The target is a bacterial chromate reductase, an enzyme that reduces hexavalent chromium. The site considered here combines several loops, a strand and part of a helix, and the binder is a 63-residue miniprotein with two helices.

Target sequence: MAPVLGVIVGSVRAGRVGPKVARWFVRHAEADGRFDVRVLDLADVVLPLDLSGGDGPDAVAAWAGECDAFVLVTPEYNHGYPASLKLALDSVKHEWRGKPVGFVSYGGMAGGVRAVEQLRQVVAELHMVSVRDAVSFVRVKRAFDADGATPDEVAPDAADRMLGQLATWAGR

Starting binder: SVEMSPEEREIYRGYQAVYDAADREVRKYELESPEGKAAWADYLAARRDAWRYEMEVAERRAQ

Predicted starting complex, target first:
């Protein structure tokens, strides 16, 4: 059976672009065919800020436990990643461990890369292995045409490289 | 980053200079203006060209 790739949509605010970016990546990963892709949209879960547990954290843990690898789809907010994404990572204790993780970031002219660099330190503490290649969408409001395709020729090539690295680590 | 010979680094600097110039140009204009759209297209092309050269070097190192 193909390894399972968990794709997390990290933003939760109204009007967010994250689902569009995640849809592009999921379509690319499904066409690639190396993974069975499963999406967790953080807007669909309730995670207590005090880390007290409950149904939301239990659902994320169960979902993460089924995954062999992860991709975090994230904007850059204030040079960092969204609070919702940190909360999701903090709400699950064991199911990240030993698994590779990649990043699909987006934003303005920096393409969300500062958020990614901060996340690499977080996922290292969770005993994940962040892969080197990542996808970044500069000027995300212009990144996709009406069909959801991008004119940025770097994005699909970077996604292919990232997926290859995730697959290699997931097979270990 | 990709390990480059001195000759490869010099070539890559040329691609990077074009990319850096395109980045400066795209920041000057309103996103939807004709100048902004033209600068955006130039930026994407420069980004592609620098990426392609870097990947060519990476492939040479893998052989």
């Amino acid at each position: 059976m193909a390894p399972v790739l968990g794709v997390i949509v990290g933003s939760v605010r109204a009007g967010r672009v994250g689902p569009k970016v995640a849809r592009w990546f999921v379509r690319h990963a499904e066409a690639d065919g190396r993974f069975d892709v499963r999406v967790l949209d953080l807007a669909d879960v309730v995670l207590p800020l005090d880390l007290s547990g409950g149904d939301g954290p239990d659902a994320v843990a169960a979902w993460a436990g089924e995954c062999d690898a992860f991709v975090l789809v994230t904007p850059e907010y204030n040079h960092g990643y969204p609070a919702s994404l940190k909360l999701a990572l903090d709400s699950v204790k064991h199911e990240w461990r030993g698994k590779p993780v990649g990043f699909v970031s987006y934003g303005g002219m920096a393409g969300g890369v500062r958020a990614v660099e901060q996340l690499r330190q977080v996922v290292a503490e969770l005993h994940m292995v962040s892969v080197r290649d990542a996808v970044s969408f500069v000027r995300v409001k212009r990144a996709f045409d009406a069909d959801g395709a991008t004119p940025d020729e770097v994005a699909p090539d970077a996604a292919d490289r990232m997926l290859g690295q995730l697959a290699t680590w997931a097979g270990r | 980053s990709v390990e480059m010979s001195p000759e490869e680094r010099e070539i890559y600097r040329g691609y990077q200079a074009v990319y850096d110039a395109a980045d400066r140009e795209v920041r000057k204009y309103e996103l939807e203006s004709p100048e902004g759209k033209a600068a955006w297209a130039d930026y994407l092309a420069a980004r592609r060209d620098a990426w392609r050269y870097e990947m060519e070097v990476a492939e040479r190192r893998a052989q």

The target's loops supply Met109, Arg132, Arg139, Arg142, Ala143, Pro151 and Asp152. Its strand adds Ser136 and Val138, and its helix adds Glu153, Val154, Asp157, Ala158 and Arg161.

Nothing here is measured experimentally; all structures and binding effects are computational predictions. Each candidate is compared with the working design, meaning the best sequence so far, and every mutation is in the binder.

## Arg48→Asn

Would you agree that the Arg48→Asn candidate is a better binder than the starting design? The prediction disagrees: it binds far worse.

Arg48, on the binder's second helix, rests against target Glu153 and forms a salt bridge with it. Asparagine is short and neutral, so losing that pairing is a likely cause, although the candidate cannot be placed reliably on the target. Arg48 stays.

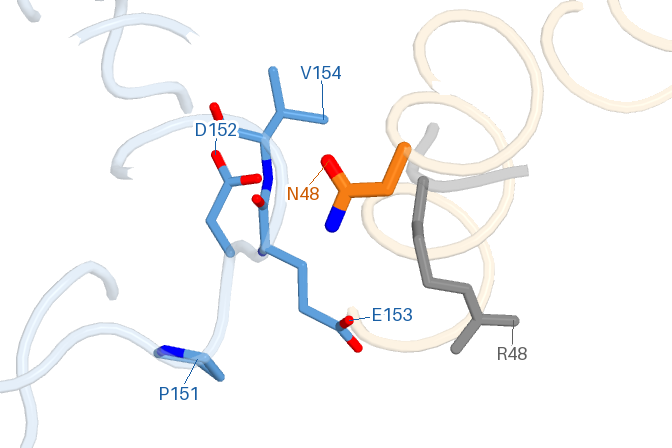
Arg48→Asn is overlaid on the starting pose, with the old side chain in gray, the new one in orange, and target Pro151, Asp152, Glu153 and Val154 in blue. These views use one predicted model apiece and draw its polar contacts as dashes; the text goes by what most predictions agree on, which may be fewer bonds.

## Ala17→Arg

Does Ala17→Arg leave the target bound more firmly? No, about as firmly as before, according to the model.

At this position on the binder's first helix, neither alanine nor arginine keeps up any contact with the target, so the added charge appears to have no partner. The working design keeps alanine.

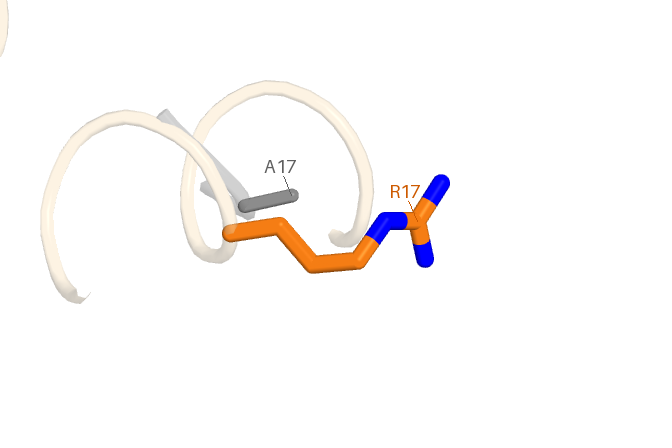
Ala17→Arg is shown with no target residue near enough to draw.

## Arg52→Phe

Is binding gained or reduced with Arg52→Phe? It is predicted to be reduced.

Arg52, on the binder's second helix, also forms a salt bridge with target Glu153. The candidate's placement is uncertain, but an uncharged ring cannot replace that attraction, which probably explains the loss. Arginine is retained.

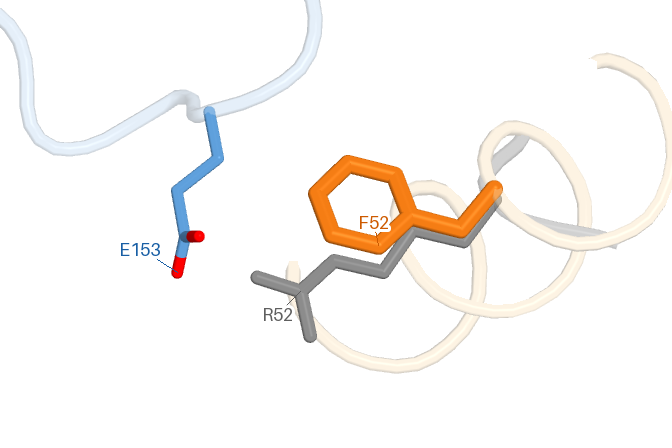
Arg52→Phe is overlaid on the starting pose beside target Glu153.

## Arg47→Gln

Is it true that Arg47→Gln strengthens binding? No, computed binding gets weaker.

From the second helix, binder Arg47 hydrogen-bonds to the backbone of target Ser136, lies against Asp152 and Val154, and forms a salt bridge with Asp152. Glutamine can donate hydrogen bonds but has less reach and no charge. No dependable model of this complex shows which matters more, and the mutation is dropped.

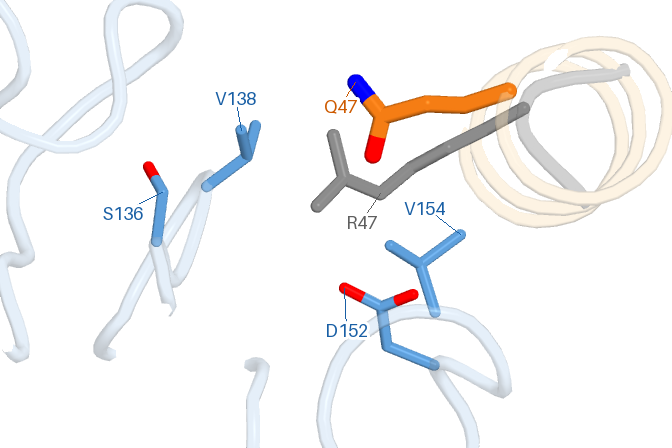
Arg47→Gln is overlaid on the starting pose among target Ser136, Val138, Asp152 and Val154.

## Met55→Asp

Which way does affinity move with Met55→Asp? Sharply downward, in the prediction.

Met55, late in the binder's second helix, leans on target Arg161. An acid might seem a natural partner for arginine, yet the candidate finds no convincing bound arrangement. Methionine may suit the hydrocarbon stem of Arg161, and aspartate is also a poorer helix former. Met55 stays.

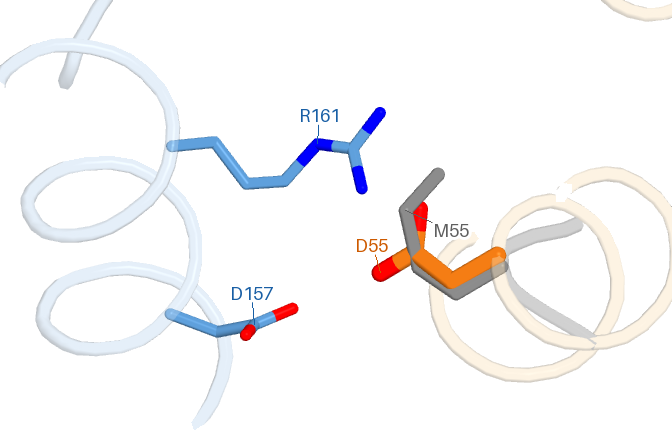
Met55→Asp is overlaid on the starting pose near target Asp157 and Arg161.

## Leu44→Trp

Suppose someone claims that Leu44→Trp makes a better binder. Should you agree? Yes, it is predicted to bind better.

Leu44, on the binder's second helix, touches target Pro151 and Asp152. Tryptophan keeps these and reaches Val138, Arg142 and Ala143, suggesting that its broad ring covers surface leucine leaves open.

Elsewhere, target Arg139 gains a salt bridge with binder Asp23 and contact with binder Tyr43, but also sits near the like charge of binder Arg27. Binder Val26 and Arg27 leave target Met109, and binder Trp40 leaves target Val138. Trp44 joins the working design.

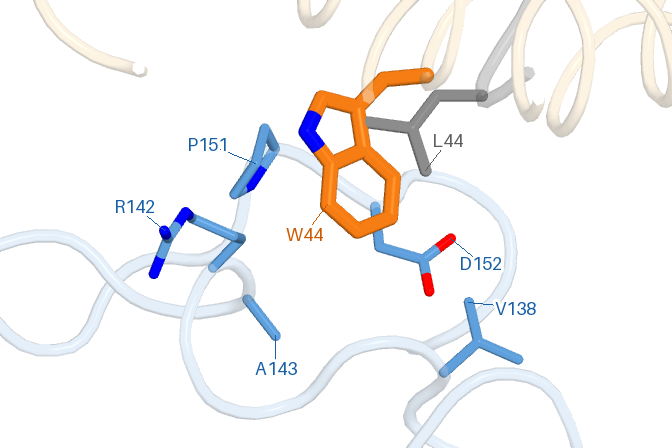
Leu44→Trp is shown with target Val138, Arg142, Ala143, Pro151 and Asp152.

## Trp44→Lys

Would you expect Trp44→Lys to hold the target more firmly? The modelled hold is far less firm.

The mutation removes the ring lying across the target's loops, and no trustworthy pose emerges. Slender lysine probably cannot cover the same surface, and its charge may be unwelcome near target Arg142. Trp44 remains.

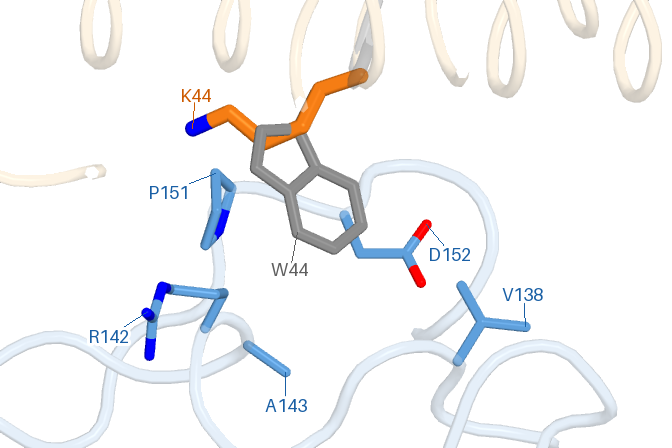
Trp44→Lys is overlaid on the working design's pose near target Val138, Arg142, Ala143, Pro151 and Asp152.

## Arg47→Val

Does Arg47→Val add to binding or reduce it? It greatly reduces predicted binding.

Binder Arg47 now touches target Val138 as well as its earlier partners. The candidate's own contacts are unresolved, but short, branched valine can supply neither the hydrogen bond to target Ser136 nor the salt bridge to Asp152. Arginine is kept.

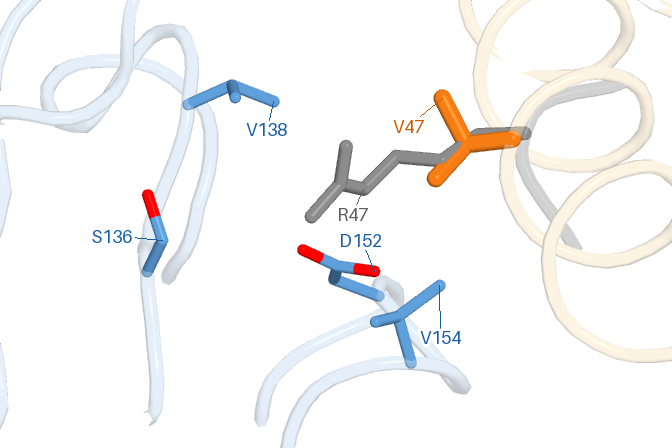
Arg47→Val is overlaid on the working design's pose among target Ser136, Val138, Asp152 and Val154.

## Trp40→Gln

Is it true or false that Trp40→Gln strengthens binding? False; binding is expected to weaken.

Trp40, on the binder's second helix, lies against target Arg139 and Arg142, whereas glutamine makes no lasting contact. Aromatic rings pair well with arginine's stem and flat charged tip, which a small amide apparently cannot match here. Trp40 stays.

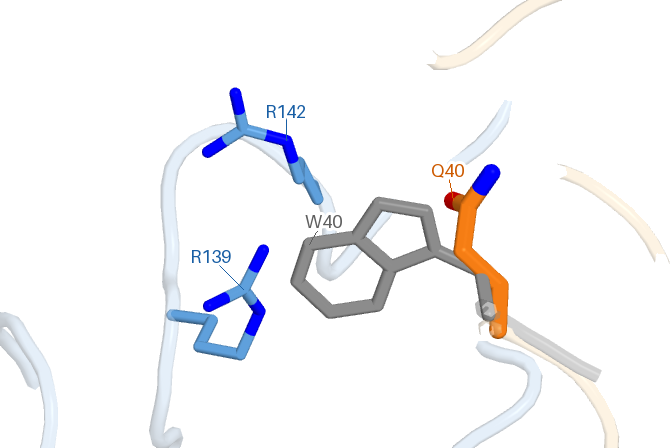
Trp40→Gln is shown with target Arg139 and Arg142.

## Arg47→Asn

Where does affinity go with Arg47→Asn? Computed affinity falls a long way.

The model cannot settle this candidate on the target. Asparagine is polar, but it is neutral and probably too short to follow arginine to target Ser136 and Asp152. Polarity alone seems insufficient, and the binder keeps Arg47.

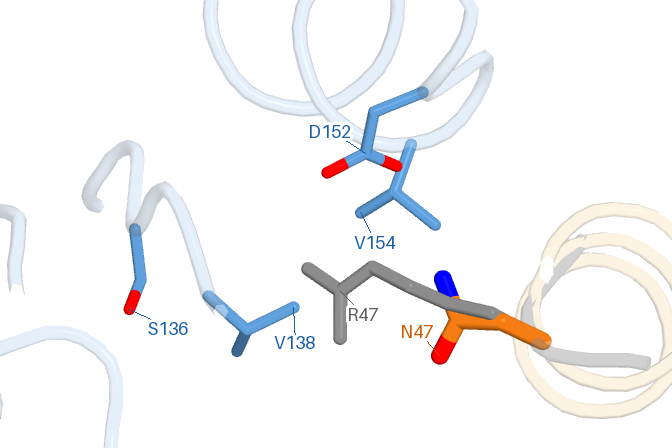
Arg47→Asn is overlaid on the working design's pose beside target Ser136, Val138, Asp152 and Val154.

## Tyr43→Phe

Would you accept the claim that Tyr43→Phe improves on the working design? The prediction supports it: the candidate binds better.

Tyr43, on the binder's second helix, touches target Val138 and Arg139. Phenylalanine keeps both and adds target Met109, which binder Tyr19 and Asp23 now also touch. Removing the hydroxyl plausibly lets the ring sit more comfortably on this nonpolar patch. Phe43 is carried forward.

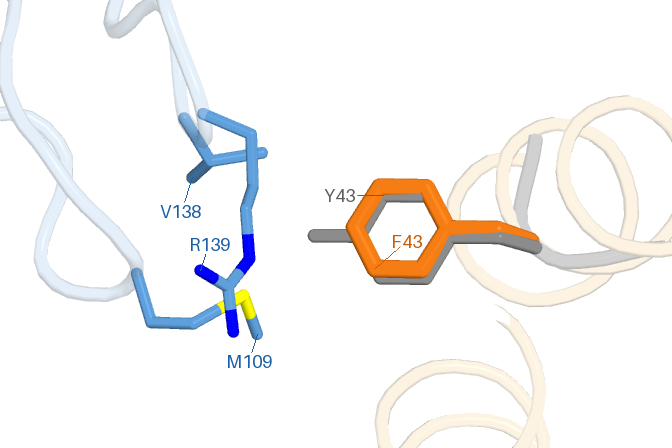
Tyr43→Phe is shown with target Met109, Val138 and Arg139.

## Arg27→Asp

Do you think Arg27→Asp leaves the target more firmly bound? Yes, more firmly, as modelled.

Arg27, in the loop between the binder's helices, puts a positive charge near target Arg139. Aspartate forms a salt bridge there instead, so a likely repulsion becomes an attraction. Binder Asp23 also gains a backbone hydrogen bond with Arg139. The working design takes on Asp27.

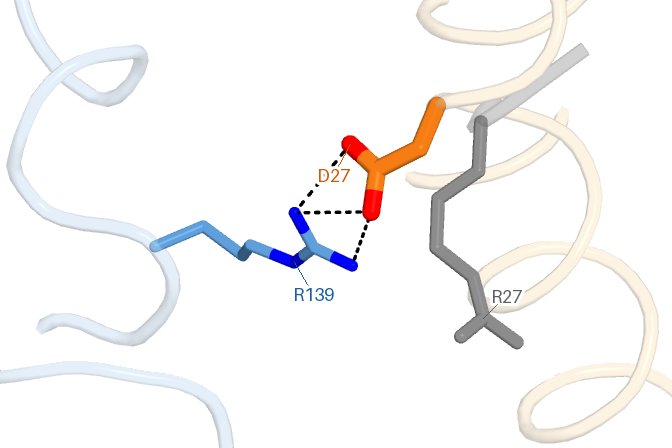
Arg27→Asp is shown beside target Arg139.

## Trp51→Gln

Is binding gained or lost with Trp51→Gln? The prediction is a loss.

Trp51, on the binder's second helix, covers target Val154 and Ala158 and hydrogen-bonds to Asp157. Glutamine retains only the Val154 contact, and binder Ser1 loses a backbone hydrogen bond with target Arg132. The target helix seems to favor tryptophan's combination of a broad face and a hydrogen-bond donor, so Trp51 remains.

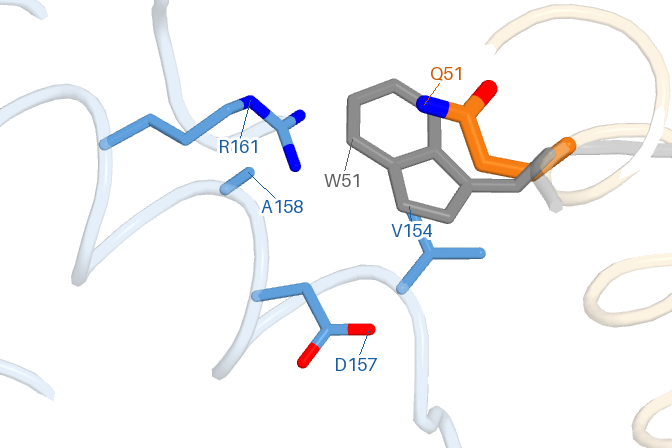
Trp51→Gln is shown with target Val154, Asp157, Ala158 and Arg161.

## Asp23→Ile

Is it true that Asp23→Ile tightens binding? No, predicted binding is essentially unchanged.

On the binder's first helix, isoleucine keeps aspartate's contact with target Met109 but gives up the salt bridge and backbone hydrogen bond with Arg139. Binder Tyr19 also leaves Met109, and binder Phe43 leaves Arg139. The contacts do not explain why these losses are tolerated. Asp23 is kept.

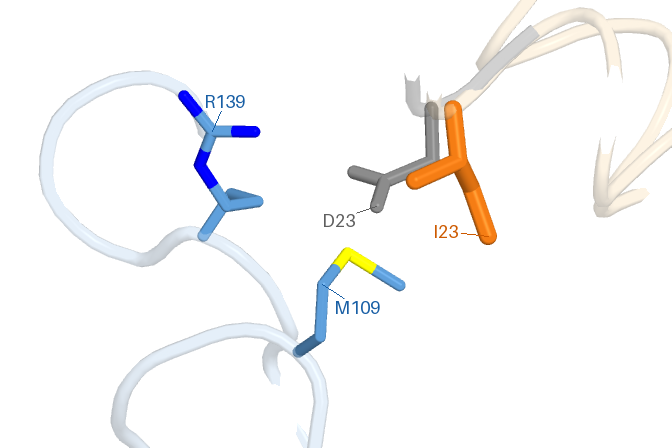
Asp23→Ile is shown with target Met109 and Arg139.

## Leu31→Ala

In which direction does Leu31→Ala move affinity? Neither; the computed affinity stays about where it is.

Leu31, in the binder's connecting loop, rests on target Arg142, which alanine only grazes. Binder Glu32 gains a salt bridge with Arg142, perhaps compensating, while binder Ser1 loses its bond with target Arg132. The working design keeps leucine.

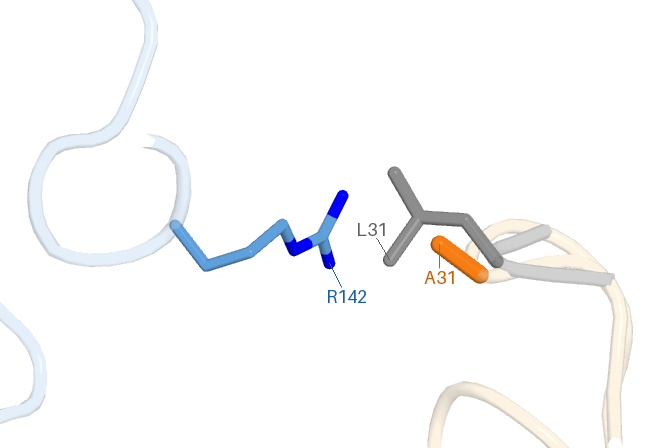
Leu31→Ala is shown beside target Arg142.

## Arg47→Lys

Would you agree that Arg47→Lys gives a better binder? The model disagrees: it binds worse.

Lysine preserves the salt bridge with target Asp152 and the packing against Val138 and Asp152. It misses target Val154 and the backbone of Ser136, suggesting that arginine's reach and forked hydrogen-bonding tip matter beyond its charge. Arg47 stays.

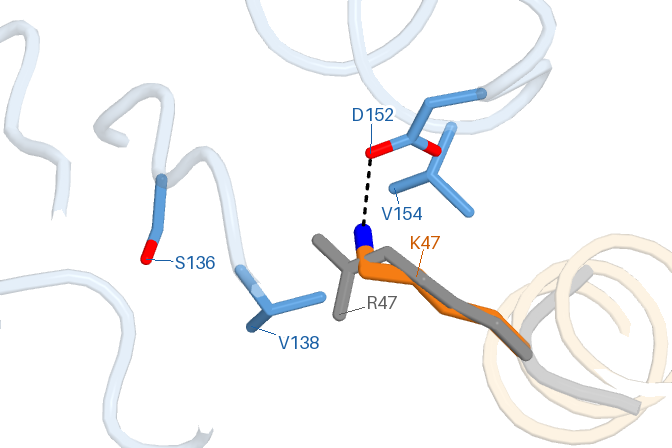
Arg47→Lys is shown with target Ser136, Val138, Asp152 and Val154.

## Phe43→Arg

Is the target held more firmly after Phe43→Arg? No, it is predicted to be held far less firmly.

Binder Phe43 sits against target Met109, Val138 and Arg139. Arginine would bring a charge onto that largely nonpolar surface, beside another positive residue. This is a plausible cause, though no reliable structure confirms it. Phenylalanine is retained.

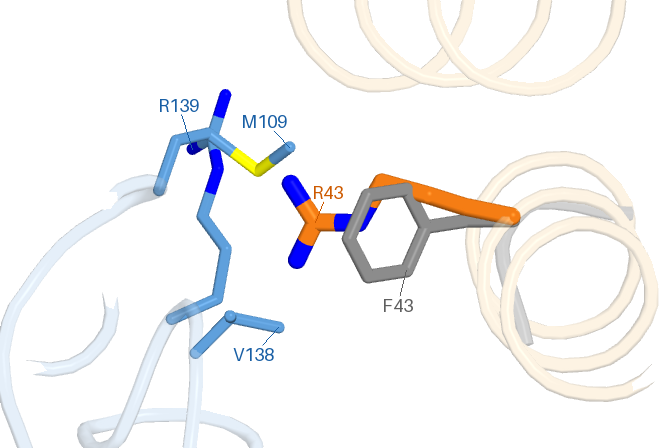
Phe43→Arg is overlaid on the working design's pose near target Met109, Val138 and Arg139.

## Arg48→Thr

Is binding increased or reduced with Arg48→Thr? Reduced, according to the prediction.

Threonine still touches target Glu153 but cannot form the salt bridge, the likely deficit with asparagine too. Binder Trp44 gains contact with target Val138, while binder Trp51 leaves target Ala158 and binder Ser1 loses its bond with target Arg132. Arg48 stays.

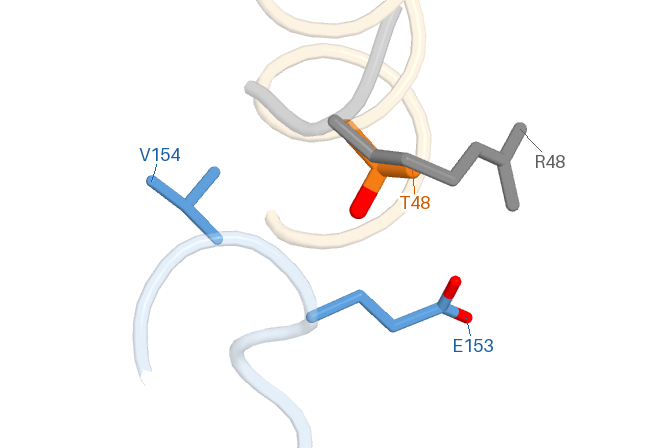
Arg48→Thr is shown with target Glu153 and Val154.

## What the predictions favor

The best design carries Arg27→Asp/Tyr43→Phe/Leu44→Trp. It is predicted to bind far better than the start, and its interface is modelled with confidence.

Final binder: SVEMSPEEREIYRGYQAVYDAADREVDKYELESPEGKAAWADFWAARRDAWRYEMEVAERRAQ

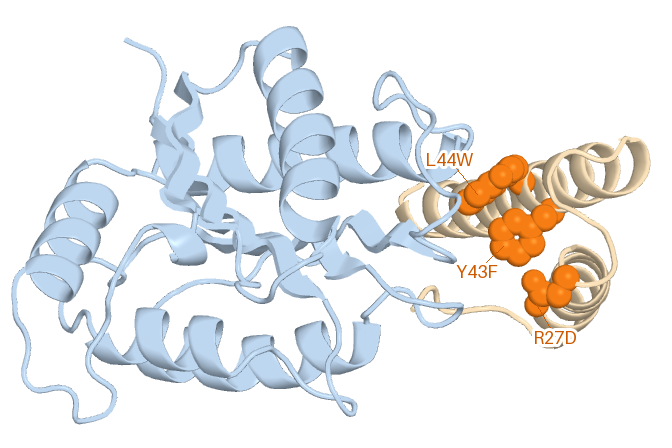
The final complex shows the target in pale blue and the binder in pale orange, with side chains that differ from the start as orange spheres.

The binder's second helix carries most of the interface. The predictions favor aromatic side chains facing the target's loops and strand: Trp40 against Arg139 and Arg142, Phe43 on Met109 and Val138, and Trp44 across Ala143, Pro151 and Asp152. Along the target helix, they favor binder Trp51 over Val154 and Ala158, and binder Met55 against Arg161.

They also favor well-placed charges. Binder Arg47 links target Asp152 with the Ser136 backbone and outperforms every replacement tried. Binder Arg48 and Arg52 pair with target Glu153, and binder Asp27 suits target Arg139. Binder positions 17, 23 and 31 each tolerate the one mutation tested.

The predictions argue against positive charge at binder positions 27, 43 and 44, against trading the interface tryptophans for smaller polar residues, and against neutralizing the arginines that face the target's acids. They also disfavor aspartate in place of Met55, where a nearby opposite charge appears to be no substitute for a long nonpolar side chain.